# Fitting an Antibody to a Basic Surface on a Ribonuclease P Protein

A surface rich in arginine and lysine poses a problem for a binder: its charged groups are well solvated, and covering them carries a cost that new interactions must repay. The site considered here, on the ribonuclease P protein component of a Bdellovibrionales bacterium, mixes such residues with phenylalanines and an aspartate. The binder is an antibody Fv. A structure prediction model supplies every structure and binding outcome below; none is measured.

Target sequence: MSKVVTERFPKTARLLRTSDFSFRPFRRYETASFRIFYTTAGSGRLGLSISKRVLKNASARNRVRRLAREAFRKNRELFAGMDLNVVGRDRLREAWKHLSTKEVASELSDFIAKTR

Starting antibody: VH: EVQLVESGPALVKPTQTLTLTCSFSGFSLSTSGVGVSWIRQPPGKALEWLALILNLDGRDYITYSSSLKTRLTISKDTSKSQVVLTMTNMDPVDTATYYCARAIYDEDLDSLYFDLWGRGTLVTVSS VL: QPVLTQPPSASGTPGQRVTISCSGSSSDIDDYGVSWYQQVPGTAPKLLIYGDDERPSGVPDRFSGSKSATSASLAISGLQSEDEADYYCAAGNIYFEPPAVFGGGTKLTVL

Computed backbone of the complex, before any changes:
């Protein structure tokens, strides 16, 4: 496994911006907690978006970002050739406190199984 | 003070091309997350979104209503603080008040909305 | 393309609270930001609410917005005669095609 500093995602893997997806076609996949916008003509990059509209508390947003980043980091080889923008869904307003690392990993694994 | 004013012909004939100009002041289309959108409203009917030109990280994001996209072109002239909409092959069903509005994409809220509107210009399509 | 459904009309008396709904077909409104516009007859629309529940400066706090998983609501408390107007919801997000869509509008009558 490629080792990354535990509180940090590599900068090259976090360079996805809104513009990276606004100017090219992408596909969409929904999990319980996330809406995943992705391309199969990418370089393994991850964008993470939890809006203030969904979670007004910064610590809540950071917790969900950390859970998602960790799941992606641990499974980077499965996302090879993809660029992903993982967007927190509105249902996180009620669900974020009970979201676990295992559940996020399961949601992302389901995404890979259904789209590869 | 932020203002938008629509200008263009009040009457066009069927099959003609409509050209509308949005003249604005008090803001810049060089600001990321800021743009101009065109929305129309047939008399007594609902608002219908037509087109958007929006600055995203120094590039122009342009998009159109899917049902009308083959007839619409939106462009900007930054030196004149104007946005221009053209709509080809006008038909009587296109009779409406046409508005331009300032569009805001708020990245923190992940939302697009129209915070300031022009007064609108009525365009009648009739033989 | 998502369809936003609003009741065609609503009514209330001065001082009452009125709620106007906005729902998407299925879950289409999910993950869009919702905005609300007031249109007094013969005038241009005016923004009342953006980002589901944010109020721009100059809009009275008796206007409020909320959103659940599949629907959004505009609430007007302390209803006044000048609130008689058409009200439109809109869904906006540049990740979607189309990035913006309006509801059909609700005519509010103040009795």
């Amino acid at each position: 496994m490629s080792k990354v500093v535990t509180e940090r995602f590599p900068k090259t893997a976090r360079l996805l911006r809104t513009s990276d997806f606004s100017f090219r076609p992408f596909r969409r996949y929904e999990t319980a907690s996330f809406r995943i916008f992705y391309t199969t003509a990418g370089s393994g990059r991850l964008g993470l978006s939890i809006s203030k509209r969904v979670l007004k508390n910064a610590s809540a947003r950071n917790r969900v970002r950390r859970l998602a980043r960790e799941a992606f980091r641990k499974n980077r080889e499965l996302f090879a050739g993809m660029d992903l923008n993982v967007v927190g869904r509105d249902r996180l307003r009620e669900a974020w406190k009970h979201l676990s690392t295992k559940e996020v990993a399961s949601e992302l694994s389901d995404f890979i199984a259904k789209t590869r | 003070e932020v203002q938008l004013v629509e200008s263009g012909p009040a009457l066009v004939k069927p099959t003609q091309t409509l050209t509308l100009t949005c003249s604005f002041s008090g803001f810049s289309l060089s600001t990321s997350g800021v743009g101009v959108s065109w929305i129309r409203q047939p008399p007594g009917k609902a608002l219908e979104w037509l087109a958007l030109i929006l600055n995203l990280d120094g590039r122009d994001y342009i998009t159109y209503s899917s049902s009308l996209k083959t007839r619409l072109t939106i462009s900007k002239d930054t030196s004149k603080s104007q946005v221009v909409l053209t709509m080809t092959n006008m038909d009587p069903v296109d009779t409406a008040t046409y508005y331009c509005a300032r569009a805001i994409y708020d990245e923190d809220l992940d939302s697009l909305y129209f915070d300031l509107w022009g007064r609108g210009t009525l365009v009648t399509v009739s033989s | 393309q998502p369809v936003l459904t609003q009741p065609p009309s609503a009514s209330g008396t001065p001082g009452q609270r009125v709620t106007i709904s906005c729902s998407g077909s299925s879950s289409d409104i999910d993950d869009y930001g919702v905005s609300w516009y007031q249109q007094v007859p013969g005038t241009a629309p005016k923004l009342l609410i953006y980002g589901d529940d944010e109020r721009p400066s100059g809009v009275p706090d008796r206007f409020s917005g909320s959103k659940s998983a599949t629907s959004a609501s505009l609430a007007i408390s302390g209803l006044q005669s000048e609130d008689e107007a058409d009200y439109y919801c809109a869904a906006g997000n540049i990740y979607f095609e189309p990035p913006a869509v309006f509801g059909g509008g609700t005519k509010l009558t103040v009795l």

Residues are numbered sequentially along each chain. Every design is made from, and compared with, the template: the best design so far, initially the starting antibody.

## 1. Light-chain Tyr32Arg/Phe96Ile

Tyr32, in CDR-L1, hydrogen-bonds through its backbone to the target's Arg53, while Phe96, in CDR-L3, rests against the target's Arg35 and Phe37. The result is a large predicted loss, and the template stands. No reliable binding geometry emerges. Isoleucine may replace a flat aromatic face poorly, but this design cannot separate the two edits.

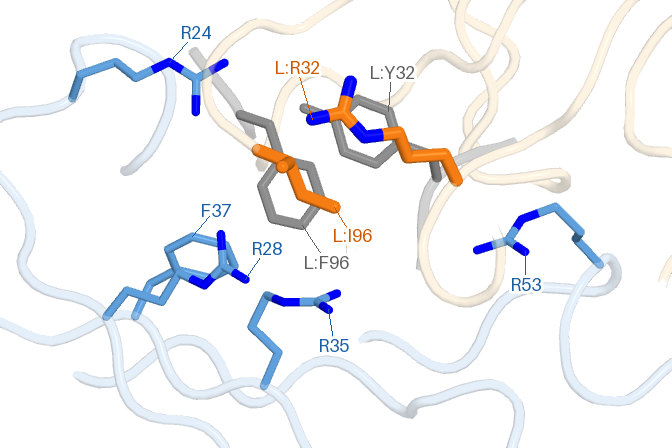
Light-chain Tyr32Arg/Phe96Ile near the target's Arg35, Phe37 and Arg53, with old side chains gray, new ones orange and target residues blue. The close-ups each come from a single predicted structure, whose polar contacts are dashed; the text goes by what most predictions agree on, which may be fewer bonds.

## 2. Heavy-chain Arg59Met / light-chain Asp52Gln

Arg59, in CDR-H2, lies against the target's Phe23. Asp52, in CDR-L2, forms salt bridges with the target's Arg53 and Arg93. The pair is predicted to destabilize the complex severely and is discarded. The antibody's placement becomes uncertain. Neutralizing a carboxylate held between two arginines is a plausible cause, though methionine also forfeits any cation–π attraction to Phe23.

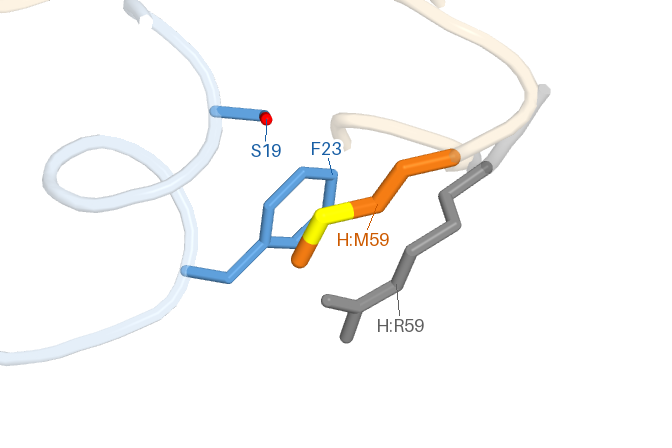
Heavy-chain Arg59Met, overlaid on the template's pose, with the target's Ser19 and Phe23.

## 3. Light-chain Asp30Gly/Pro98Leu

Asp30, in CDR-L1, pairs with the target's Arg89 but sits near its like-charged Asp90. Pro98, in CDR-L3, makes no persistent contact. This design brings a predicted gain and becomes the template.

Gly30 only grazes Asp90, and Leu98 still has no lasting partner. Light-chain Glu97 gains a salt bridge with the target's Arg28, while heavy-chain Glu107 and light-chain Tyr95 each lose a hydrogen bond. Relief of repulsion could contribute, as could a CDR-L3 backbone freed from proline's constraint.

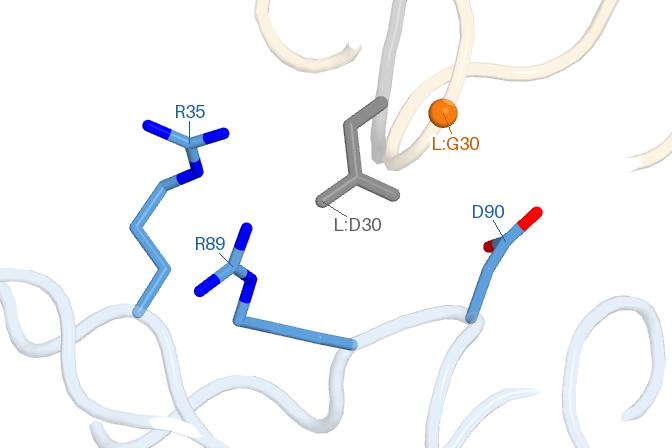
Light-chain Asp30Gly with the target's Arg35, Arg89 and Asp90.

## 4. Heavy-chain Asp108Tyr / light-chain Asp53Tyr

Asp108, in CDR-H3, holds the target's Lys52 through a salt bridge, packing and a hydrogen bond between backbones. Asp53, in CDR-L2, pairs with the target's Lys56. A large predicted loss follows, so neither edit is kept. The model finds no dependable pose, perhaps because two lysines lose their counter-charges at once.

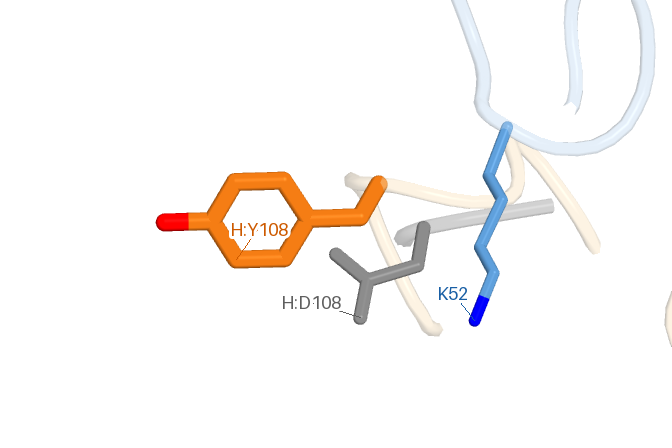
Heavy-chain Asp108Tyr beside the target's Lys52.

## 5. Light-chain Gly30Asp/Tyr32Arg

In the template, Gly30 brushes the target's Asp90, and Tyr32 lightly touches its Arg35 and Arg53. Together the edits are predicted to stabilize the complex, and both are carried forward.

Asp30 recovers its salt bridge with Arg89, along with its proximity to Asp90. Arg32 makes glancing contact with Arg53 and Asp90, and may help offset the neighboring negative charges. Light-chain Tyr95 gains a backbone hydrogen bond to the target's Arg28 as Glu97 loses its bridge there. Since the template now differs from the start only by Arg32 and Leu98, glycine is unnecessary for improvement. Arg32's acceptability here also casts suspicion on Phe96Ile in design 1, although the background differs.

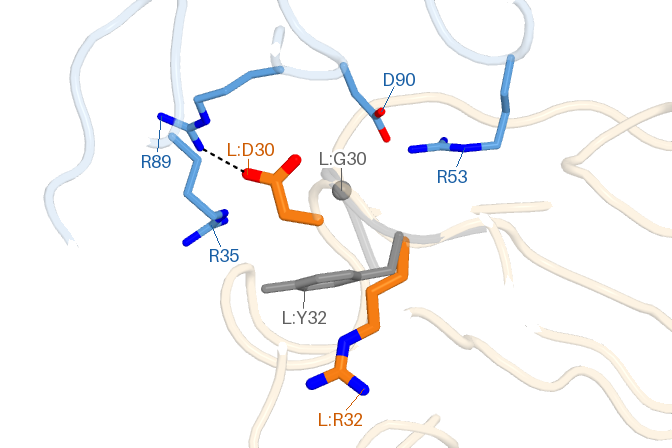
Light-chain Gly30Asp/Tyr32Arg with the target's Arg35, Arg53, Arg89 and Asp90.

## 6. Heavy-chain Asp108Tyr/Asp110Tyr

Asp108 grips the target's Lys52, while Asp110, also in CDR-H3, skims its Ser51, Arg53 and Val87. The predicted loss is again large, and the template is unchanged. No arrangement is modelled with confidence. Both designs containing Asp108Tyr fare badly, suggesting that a small acid suits this position, but each also removes a second aspartate.

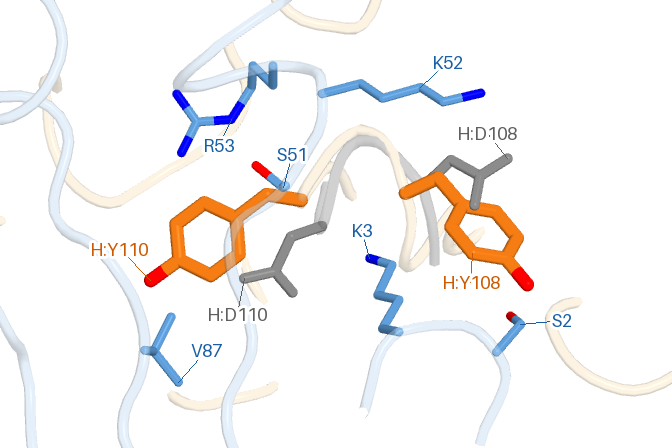
Heavy-chain Asp108Tyr/Asp110Tyr, overlaid on the template's pose, near the target's Ser51, Lys52, Arg53 and Val87.

## 7. Heavy-chain Tyr61Leu / light-chain Tyr95Leu

Tyr61, in CDR-H2, covers the target's Ser22 and Phe23. Tyr95, in CDR-L3, leans on the target's Phe37 and Val87 and makes a backbone hydrogen bond to its Arg28. The two leucines yield a predicted gain and enter the template.

Leu61 keeps the contact with Phe23. Leu95 settles among the target's Thr18, Phe21, Ser22, Phe26 and Phe37, and heavy-chain Asp57 gains a salt bridge with the target's Arg17. A compact nonpolar side chain probably fits this aromatic cluster better than a long one tipped with a hydroxyl, though the credit belongs to the pair.

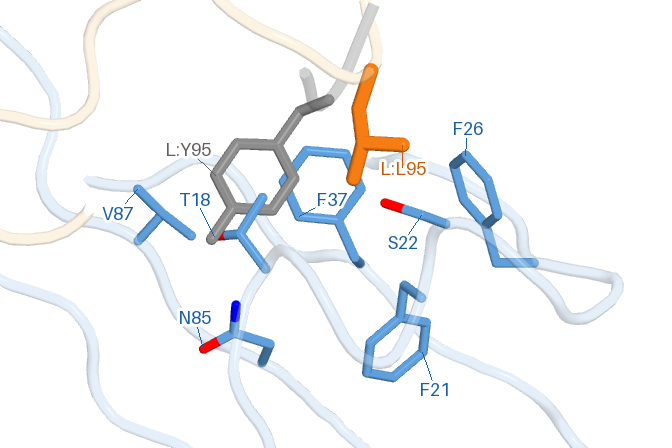
Light-chain Tyr95Leu among the target's Thr18, Phe21, Ser22, Phe26 and Phe37.

## 8. Light-chain Asp53Glu/Phe96Leu

Asp53 forms a salt bridge with the target's Lys56, and Phe96 lies along its Arg35. These conservative edits are predicted to destabilize the complex and are set aside.

Glu53 retains the bridge and adds packing on Lys56, but neighboring light-chain Glu54 loses its own bridge to that lysine. Leu96 touches Arg35 and the target's Phe37. The longer acid may displace its neighbor, and leucine, like isoleucine earlier, offers arginine no aromatic face.

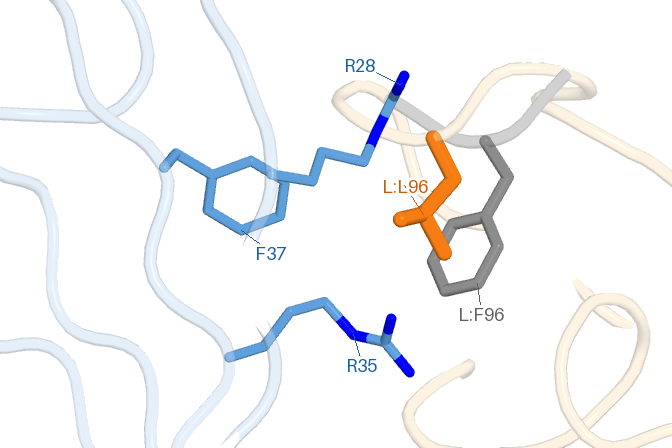
Light-chain Phe96Leu with the target's Arg28, Arg35 and Phe37.

## 9. Heavy-chain Ser111Trp / light-chain Asn93Gln

Ser111, in CDR-H3, just reaches the target's Arg53; Asn93, in CDR-L3, has no consistent target contact. The outcome is a large predicted loss, and both edits are dropped. The complex lacks a well-defined pose. The original contacts explain little, though tryptophan could crowd Arg53 or distort the loop.

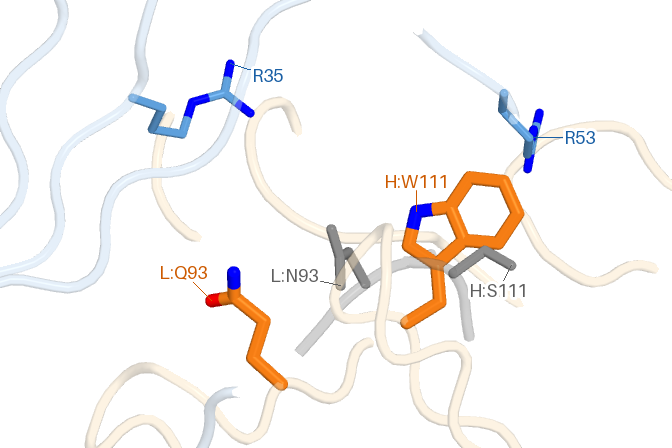
Heavy-chain Ser111Trp and light-chain Asn93Gln with the target's Arg35 and Arg53.

## 10. Heavy-chain Arg59Lys / light-chain Leu95Ile

Arg59 rests on the target's Phe23, and Leu95 occupies the cluster around the target's Phe21, Phe26 and Phe37. Although charge and hydrophobicity are conserved, the design is predicted to destabilize the complex greatly and is not retained.

Lys59 still meets Phe23, but Ile95 loses the target's Phe21 and Ser22. Light-chain Asp31 gives up its salt bridge with the target's Arg89 and its hydrogen bonds with Asp90, while light-chain Asp30 picks up the target's Arg35 but nears its Glu30 and Asp90. Isoleucine's branch close to the backbone may prevent deep seating and shift the light chain. Loss of arginine's flat guanidinium group may also matter.

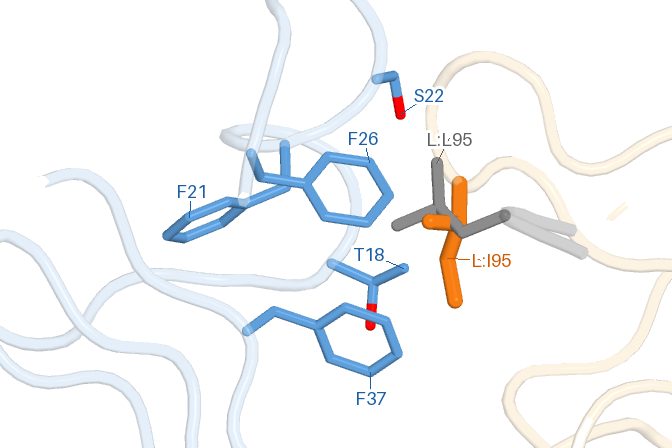
Light-chain Leu95Ile with the target's Thr18, Phe21, Ser22, Phe26 and Phe37.

## 11. Light-chain Arg32Tyr/Asp52Trp

In this template, Arg32 makes a backbone hydrogen bond to the target's Arg53, and Asp52 bridges the target's Arg53 and Arg93. A large predicted loss leaves the template in place, with no credible pose for the variant. Tyr32 is compatible with earlier templates, so Asp52Trp is the likelier cause: like glutamine in design 2, tryptophan removes the charge that both arginines share.

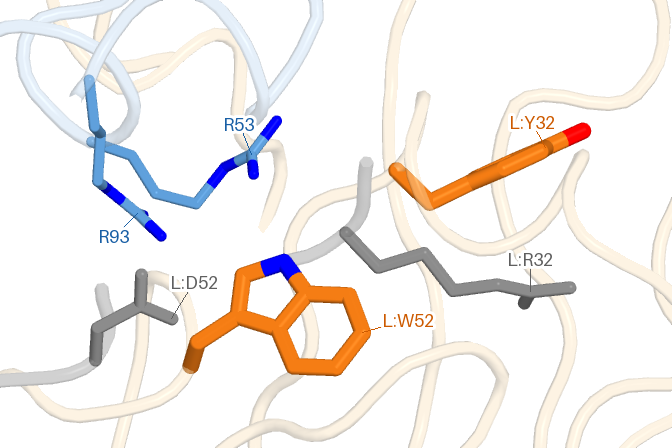
Light-chain Arg32Tyr/Asp52Trp with the target's Arg53 and Arg93.

## 12. Heavy-chain Leu56Ile / light-chain Arg32Tyr

Leu56, in CDR-H2, nestles against the target's Ser19 and Phe23, while Arg32's backbone bonds to the target's Arg53. This combination is predicted to destabilize the complex sharply and is abandoned. Its binding mode is unresolved. Isoleucine may fit poorly beside Phe23, or the template may now depend on Arg32, whose reversal also features in design 11.

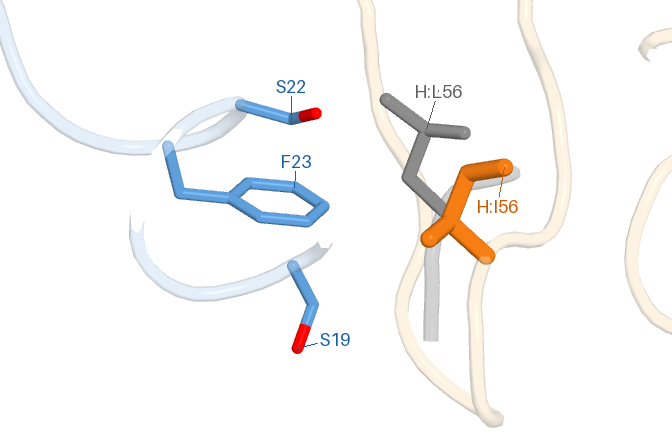
Heavy-chain Leu56Ile with the target's Ser19, Ser22 and Phe23.

## 13. Light-chain Gly51Glu/Asn93Glu

Gly51, in CDR-L2, makes slight contact with the target's Arg53, and Asn93 has no regular target partner. The added acids produce a large predicted loss and are not adopted. The antibody cannot be placed reliably. Position 51 may lack room for a side chain, or Asn93, also replaced in design 9, may support its loop. Extra negative charge alone does not ensure a better fit.

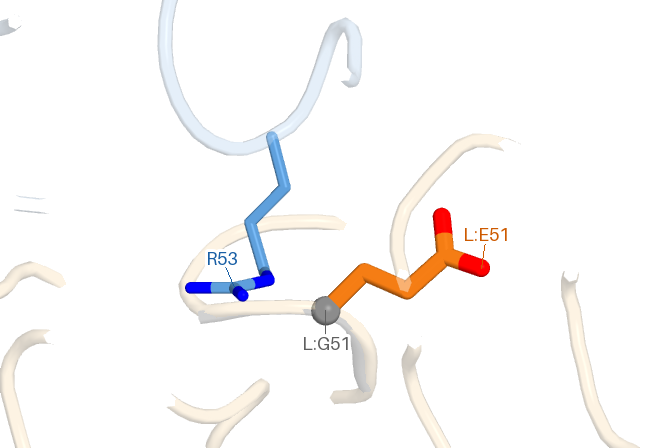
Light-chain Gly51Glu, overlaid on the template's pose, beside the target's Arg53.

## 14. Heavy-chain Leu61Ile / light-chain Asp53Tyr

Leu61 touches the target's Phe23, and Asp53 pairs with its Lys56. The design shows a predicted loss, so the template remains.

Ile61 contacts the target's Ser22 as well as Phe23, and heavy-chain Leu56 and Tyr105 gain packing on the target's Thr18. Tyr53 lies against Lys56, but both its predecessor's salt bridge and that of light-chain Glu54 disappear. The added packing apparently fails to repay the lost ion pairs.

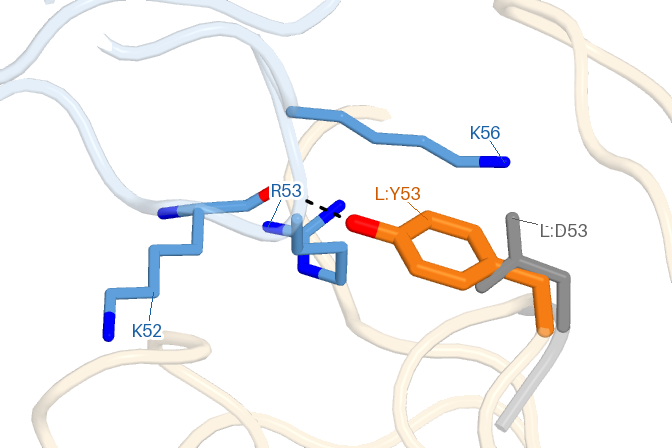
Light-chain Asp53Tyr with the target's Lys52, Arg53 and Lys56.

## What the target asks of a binder

The best design overall is design 7, which carries heavy-chain Tyr61Leu and light-chain Tyr32Arg/Tyr95Leu/Pro98Leu. It shows a large predicted gain over the start, with a confidently modelled interface.

Final antibody: VH: EVQLVESGPALVKPTQTLTLTCSFSGFSLSTSGVGVSWIRQPPGKALEWLALILNLDGRDLITYSSSLKTRLTISKDTSKSQVVLTMTNMDPVDTATYYCARAIYDEDLDSLYFDLWGRGTLVTVSS VL: QPVLTQPPSASGTPGQRVTISCSGSSSDIDDRGVSWYQQVPGTAPKLLIYGDDERPSGVPDRFSGSKSATSASLAISGLQSEDEADYYCAAGNILFELPAVFGGGTKLTVL

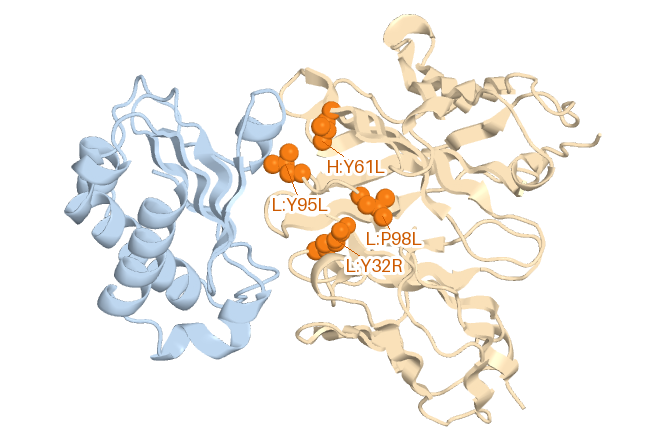
The final complex, with the target pale blue, the antibody pale orange and side chains that differ from the start as orange spheres.

The predictions favor precisely placed acids opposite the target's basic residues. Light-chain Asp31 meets Arg35 and Arg89, Asp52 meets Arg53 and Arg93, and Asp53 and Glu54 share Lys56. Heavy-chain Asp57 and Glu107 flank Arg17, while Asp108 and Leu109 hold Lys52 and Arg53 through backbone hydrogen bonds. The target's Asp90 is answered by light-chain framework Lys67, and arginine is favored nearby at light-chain position 32.

On the nonpolar side, the predictions favor leucine at light-chain position 95 for the target's Phe21, Phe26 and Phe37, and an aromatic ring at position 96 for Arg35. Heavy-chain Leu56, Arg59 and Leu61 surround the target's Phe23.

Because every design changes two residues, these preferences remain inferences. The predictions advise against neutralizing or lengthening the paired aspartates, exchanging interface leucines for isoleucine, and adding bulk at the small residues beside the target's Arg53.